Designing a nanobody against the toxin RelE

The target is the addiction module toxin RelE: MFKIKFKESVAKDLKKISKVEISKILTKIETDLPTKAEILPNLKGEFLGLKKYRIGDYRVIFCLLDETTILITRIGHRGSVYKVK

The starting nanobody, numbered sequentially along its chain, is: QVQLQESGGGLVQAGGSLRLSCAASGRTFRLSAMGWFRQAPGKEREFVATIDWTGGSTYYTDSVKGRFTISRDNAKNTVYLQMNSLKPDDTAVYYCAAGGPGFEPERNELFYRYWGQGTQVTVSS

Here is the predicted structure of the unmutated complex.
């Protein structure tokens, strides 16, 4: 079973999202993402080494720290999640 | 549905001790990180302590380190907060919270899915 860790900056990301959408996103991270994390393709370019997981109009940016740990690095709307703050 | 119920709050003099308990229902709590948060009147709710599902990792806000101890008994589905050397600034409603299965302990309340109703702790000078 994967451990799920959130980077400190994700708290700020979630503050921009409604509580209803946060609940949906966290449910997918706990129930679905662990089944897909290893097979999802790596991102390229400036996001090399990271993966994305799609939930509707939202994206979860993550990586595998090891074979048992998922680190969530960003959560946001598809139109803004790739932008440097 | 998951339910959390706190108990053990009350009135205590400064320097005294209280032990809070949080009874949890459901199988997901055996795999969940658990936390305590508190809210003083007119202030935002703040993180107090968190513990992983095994009890092996604990984290505290700076103002309670050395005075408060979080622990858990997974056979009883119960989380505890032992509060020693209480100060008037510790006066607040204390809430028990649970994360989703697999979640590591987190300090930010946004990562906790389930919440109790709270228990009042009042520390008089």
């Amino acid at each position: 079973m994967f451990k799920i860790k959130f980077k400190e900056s994700v708290a700020k990301d979630l503050k921009k999202i409604s509580k209803v959408e946060i609940s949906k996103i966290l449910t997918k991270i706990e129930t679905d993402l662990p089944t897909k994390a290893e097979i999802l393709p790596n991102l390229k370019g400036e996001f090399l080494g990271l993966k994305k997981y799609r939930i509707g109009d939202y994206r979860v940016i993550f990586c595998l720290l090891d074979e048992t740990t998922i680190l969530i690095t960003r959560i946001g709307h598809r139109g803004s999640v790739y932008k440097v703050k | 549905q998951v339910q959390l119920q706190e108990s053990g709050g009350g009135l205590v003099q400064a320097g005294g001790s209280l032990r809070l308990s949080c009874a949890a229902s459901g199988r997901t709590f055996r795999l969940s990180a658990m936390g305590w948060f508190r809210q003083a009147p007119g202030k935002e709710r703040e993180f107090v302590a968190t513990i992983d599902w095994t009890g092996g990792s604990t984290y505290y806000t700076d103002s309670v380190k050395g005075r408060f101890t979080i622990s858990r008994d997974n056979a009883k589905n119960t989380v505890y907060l032992q509060m020693n050397s209480l100060k008037p600034d510790d006066t607040a409603v204390y809430y028990c919270a649970a994360g989703g299965p697999g979640f590591e302990p987190e300090r930010n309340e946004l990562f906790y899915r389930y919440w109790g109703q709270g228990t009042q702790v009042t520390v008089s000078s």

All structures and binding effects here are computed, so however plausible they seem, none has been measured.

What happens when the binder's L110, a CDR3 residue resting against the target's L14, is changed by L110G? The substitution is expected to reduce affinity, and the starting design remains the baseline. The variant has no reliably predicted binding mode. Glycine removes the hydrophobic side chain and loosens the backbone, either of which could unsettle the loop.

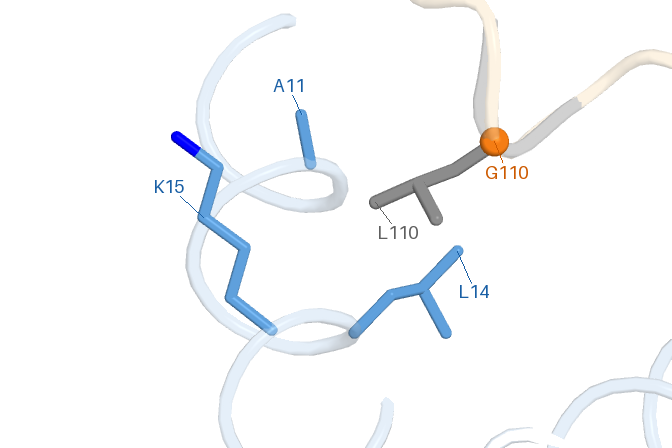
L110G laid onto the earlier pose near target A11, L14 and K15, with the old side chain gray, the new one orange and target residues blue, as in all close-ups. Only one of the repeated predictions is pictured each time, with dashes for its possible hydrogen bonds; only those that persist from model to model count as bonds in the text.

How does R113K fare, given that this CDR3 arginine lies against the target's L26, hydrogen-bonds to T27 and forms a salt bridge with E30? Predicted affinity is about the same, and the baseline stays. Lysine keeps the hydrogen bond and salt bridge but loses the L26 contact, suggesting that the polar interactions matter more than that bit of packing.

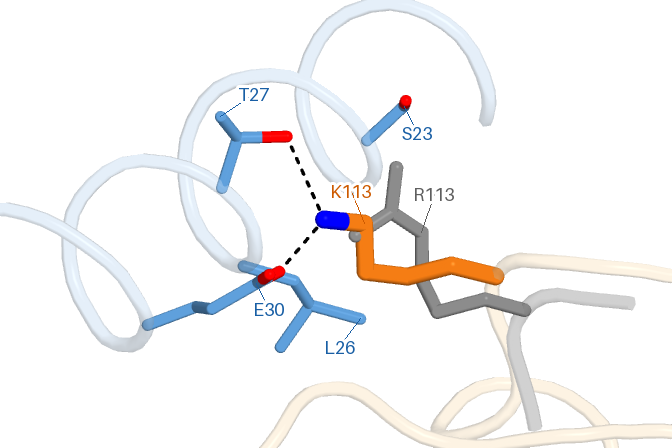
R113K beside target S23, L26, T27 and E30.

What does L110R do to the binder leucine that meets the target's L14? This variant underperforms in silico and is set aside. Its placement on the target is uncertain. Arginine would bring a positive charge to a hydrophobic contact flanked by target lysines, plausibly a poor match.

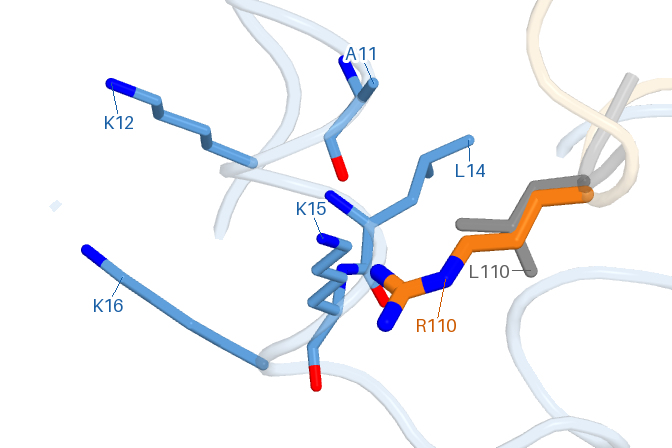
L110R laid onto the earlier pose near target A11, K12, L14, K15 and K16.

What is the effect of F111Y, where the CDR3 phenylalanine nestles against the target's F6, V10, A11 and L14? The variant performs about as well as the baseline in silico and is not adopted. Tyrosine retains the aromatic ring, which may account for the tie, but the binding mode is too uncertain to say that the added hydroxyl is accommodated.

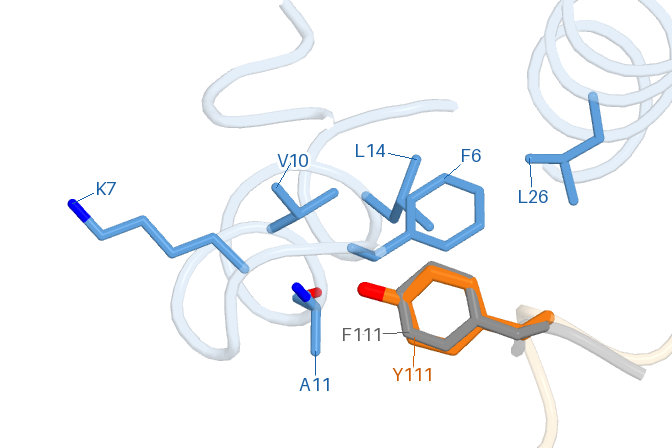
F111Y among target F6, K7, V10, A11, L14 and L26.

How does N108T affect a design whose CDR3 asparagine leans on the target's A11? Affinity is expected to change little, so the baseline holds. Threonine also contacts A11, and the binder's L110 now reaches the target's K15. Another small polar residue apparently serves equally well here.

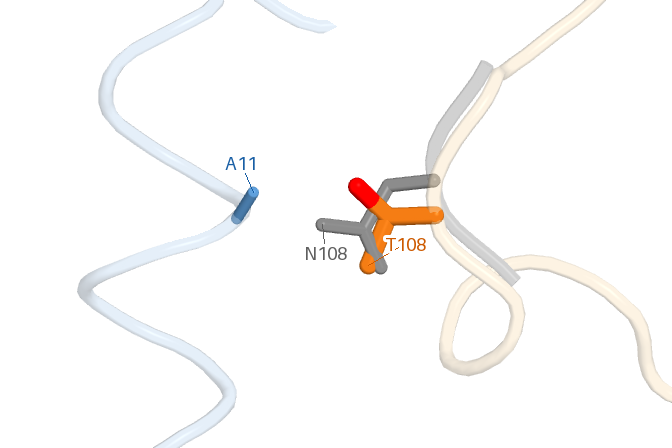
N108T next to target A11.

What follows from P101A, at a CDR3 proline that sits against the target's E30? The substitution is expected to enhance affinity greatly, and this variant becomes the baseline. Alanine keeps the contact and adds a backbone hydrogen bond to E30. Proline has no amide hydrogen to donate, so freeing that group beside a glutamate is a likely source of the gain. The binder's L110 also picks up the target's K15, though that contact brought no evident benefit with N108T.

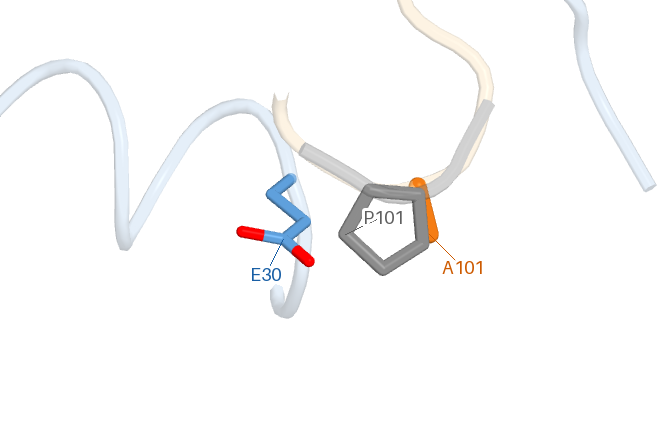
P101A next to target E30.

What about G102E, F103W and R113K together? In CDR3, G102 makes a backbone-to-backbone hydrogen bond with the target's I4, F103 lies among I4, F6, L26, I29 and E30, and R113 engages L26, T27 and E30. The variant underperforms badly in silico and is dropped. No dependable pose emerges. Since R113K was neutral earlier, suspicion falls on the other substitutions, which could crowd the backbone pairing and the hydrophobic site, but their effects cannot be separated.

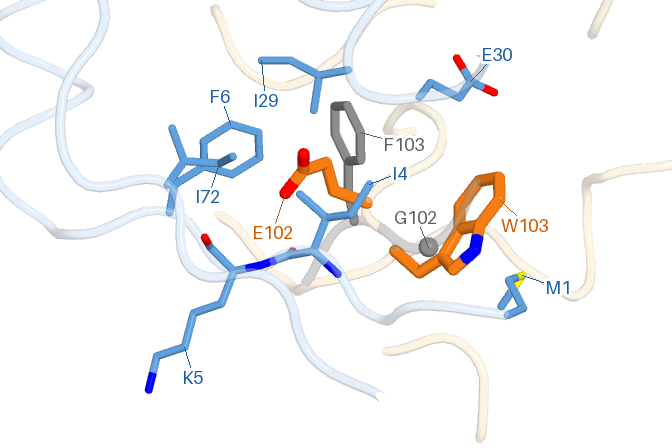
F103W and G102E laid onto the earlier pose near target M1, I4, K5, F6, I29, E30 and I72.

How does F103L do alone, replacing the binder's ring amid the target's I4, F6, L26, I29 and E30? It is expected to reduce affinity sharply and is not kept. The modelled binding mode becomes unreliable. Leucine is hydrophobic but smaller and branched, so the site seems to need the size and flat shape of phenylalanine as well as its nonpolar character.

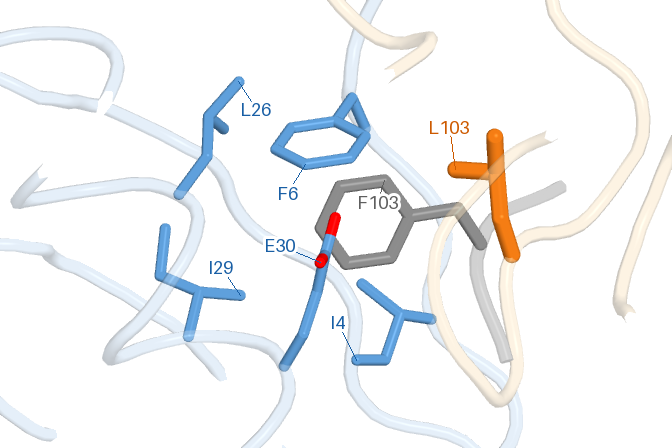
F103L among target I4, F6, L26, I29 and E30.

What comes of combining A101T, L110I and F111A? The binder's A101 contacts and hydrogen-bonds to the target's E30, L110 lies against L14 and K15, and F111 covers F6, V10, A11 and L14. In silico the combination underperforms by a wide margin, leaving the baseline in place. Its contacts cannot be assigned with confidence. Losing the F111 ring could leave a hydrophobic gap, and the two beta-branched residues could strain the loop, but no single cause is isolated.

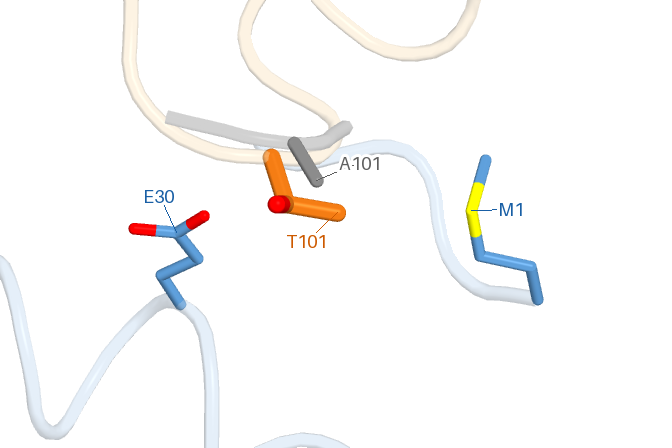
A101T laid onto the earlier pose near target M1 and E30.

How does F111W play out at the binder's contact with the target's F6, V10, A11 and L14? Predicted affinity falls steeply, and the variant is discarded. It settles into no trustworthy pose. Given the earlier tie with tyrosine, the site may accept a single aromatic ring while lacking room for tryptophan's fused pair.

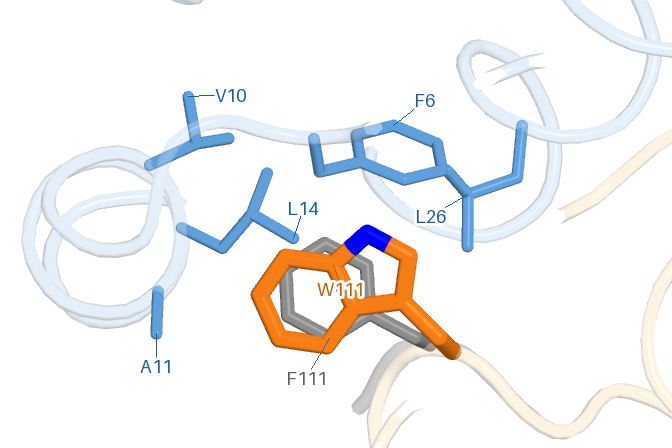
F111W among target F6, V10, A11, L14 and L26.

What does L110G do on the present baseline, where the binder's leucine touches both L14 and K15 of the target? It is expected to reduce affinity substantially and is not carried forward. Glycine only grazes the target's L14, I22 and L26. This supports the idea that the leucine side chain supplies useful hydrophobic cover.

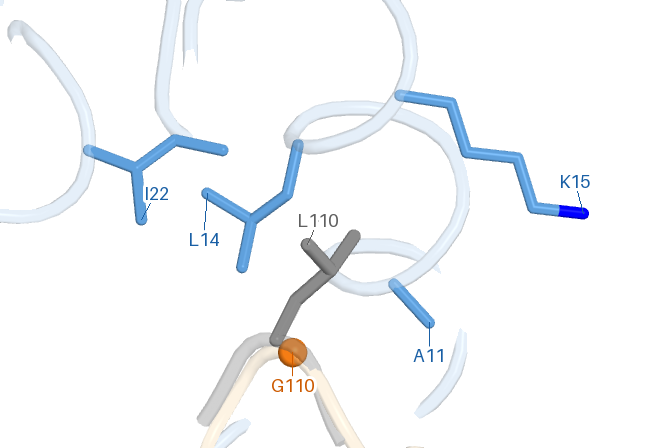
L110G near target A11, L14, K15 and I22.

What is the result of N108W, at the binder asparagine beside the target's A11? The variant underperforms heavily in silico, so the baseline is unchanged. Where it would sit on the target is unclear. Threonine was tolerated here, so the trouble is probably the bulk of tryptophan close to the target helix.

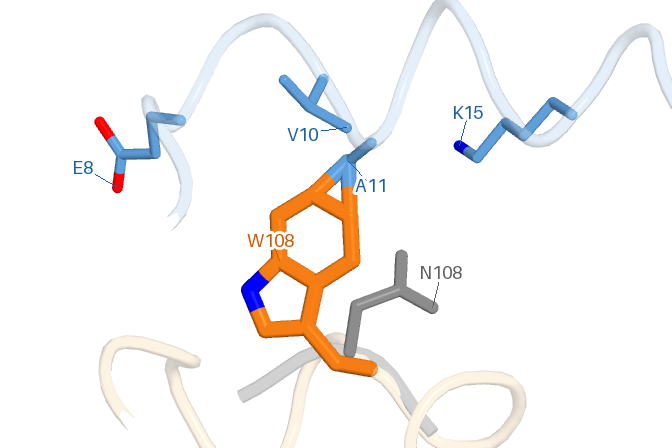
N108W near target E8, V10, A11 and K15.

How do G102W, F103Y and F111Q behave as a set? The binder's G102 pairs with the backbone of the target's I4, F103 occupies the site between I4, F6, L26, I29 and E30, and F111 meets F6, V10, A11 and L14. Together they are expected to reduce affinity severely, and none is kept. The complex cannot be modelled with assurance. Bulk at the backbone pairing and polar groups in both hydrophobic sites could each contribute.

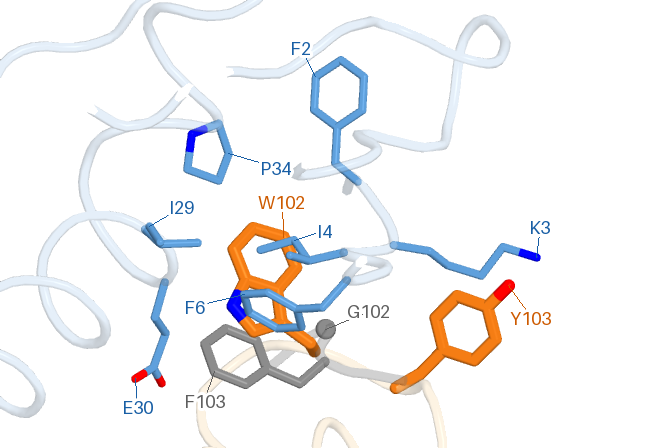
F103Y and G102W laid onto the earlier pose near target F2, K3, I4, F6, I29, E30 and P34.

What if L31F in CDR1 accompanies G102I and F103V in CDR3? The binder's L31 touches the target's M1, G102 hydrogen-bonds to the I4 backbone, and F103 contacts I4, F6, L26, I29 and E30. This variant strongly underperforms in silico and is passed over. Its pose is doubtful. Valine may underfill the site, as leucine seemed to, although the other substitutions could share the blame.

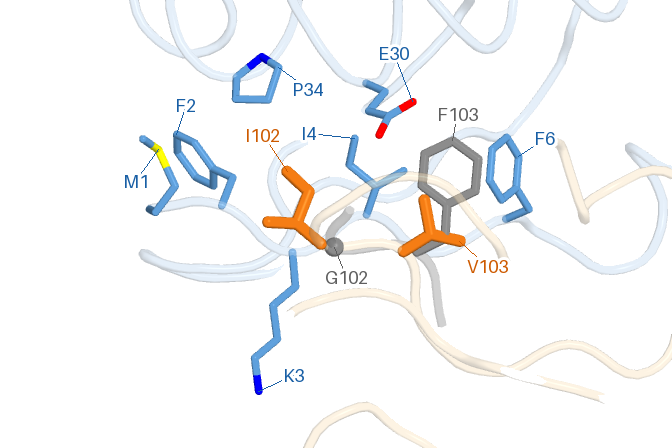
F103V and G102I near target M1, F2, K3, I4, F6, E30 and P34.

Where does L110N lead, replacing the binder leucine against the target's L14 and K15? The substitution is expected to reduce affinity, and the baseline stands. Asparagine contacts the target's L14 and I22 and hydrogen-bonds to K19, while the binder's E109 gains a salt bridge with K19. These exposed polar bonds apparently fail to repay the loss of leucine's hydrophobic packing.

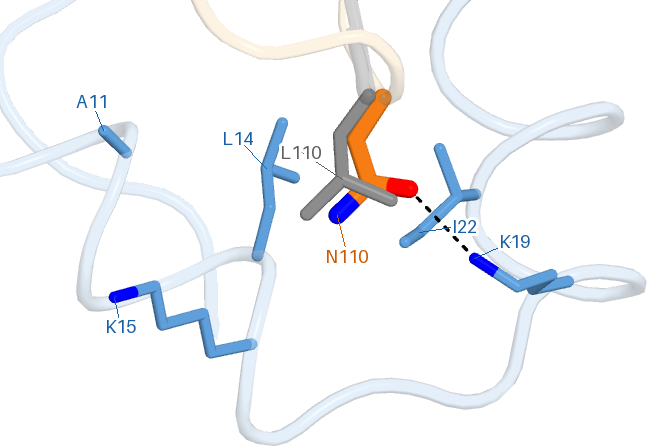
L110N near target A11, L14, K15, K19 and I22.

What does W53S do, at a CDR2 tryptophan with no lasting contact with the target? The variant outperforms the baseline in silico and takes its place. Serine makes no lasting contact either, so the contacts do not explain the gain. An indirect effect on the neighboring loops is possible.

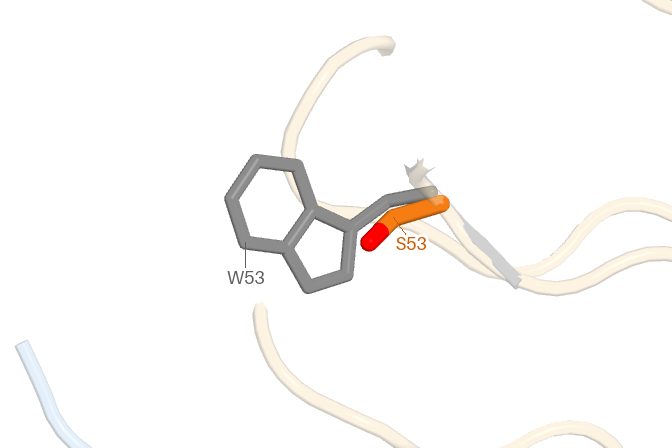
W53S, with no target residue close enough to be drawn.

How does the CDR3 combination of G99L, N108S and R113K compare? On this baseline, the binder's G99 has no persistent target contact, N108 just brushes the target's A11 and K15, and R113 lies against L26 and T27, with a hydrogen bond to T27 and a salt bridge to E30. The set is expected to enhance affinity and becomes the baseline. L99 makes no persistent target contact, S108 skims A11, and K113 keeps the hydrogen bond and salt bridge. Leucine might steady the loop, but the contacts offer no clear explanation, and no one substitution can be credited.

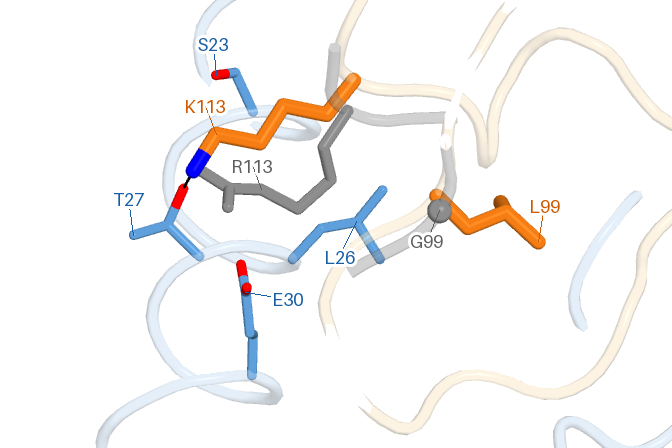
R113K and G99L, with target S23, L26, T27 and E30.

The best design overall carries W53S, G99L, P101A, N108S and R113K. It far outperforms the starting nanobody in silico, and its interface is predicted with confidence.

Its sequence is: QVQLQESGGGLVQAGGSLRLSCAASGRTFRLSAMGWFRQAPGKEREFVATIDSTGGSTYYTDSVKGRFTISRDNAKNTVYLQMNSLKPDDTAVYYCAALGAGFEPERSELFYKYWGQGTQVTVSS

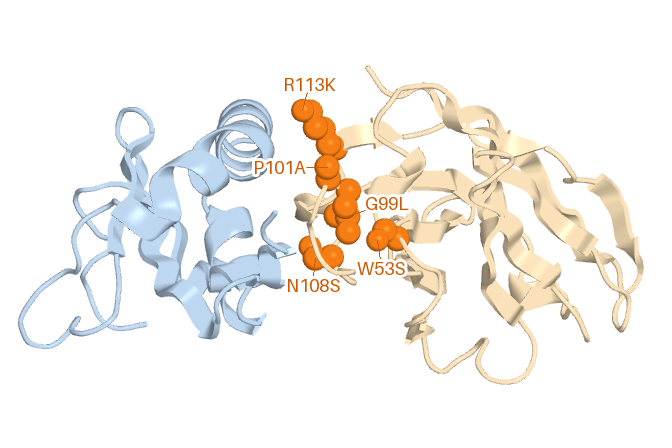
The whole final complex, with the target pale blue, the binder pale orange and the side chains that differ from the start as orange spheres.

What does this target want from a binder? The predictions favor a CDR3 that pairs with a target strand and covers the hydrophobic surface beside it. The binder's G102 and E104 hydrogen-bond to the backbone of the target's I4, while E104 and E106 rest against K5 and F6, respectively. Phenylalanine is favored at binder position 103, among the target's I4, F6, L26 and I29. A ring of similar size suits position 111, over the target's F6, V10, A11 and L14, and leucine is preferred at 110, against L14 and K15.

Around the target's E30, the predictions favor alanine at binder position 101, with its backbone free to donate a hydrogen bond, and lysine or arginine at 113, which also reaches T27. Small polar residues suit 108. Serine at 53 and leucine at 99 belong to the best design without steadily contacting the target, though leucine was never tried alone.

The predictions argue against proline at 101, a smaller aliphatic residue at 103, tryptophan at 108 or 111, and glycine, arginine or asparagine at 110, even where new polar bonds form. Keeping glycine at 102 is prudent, although it was replaced only alongside changes to F103.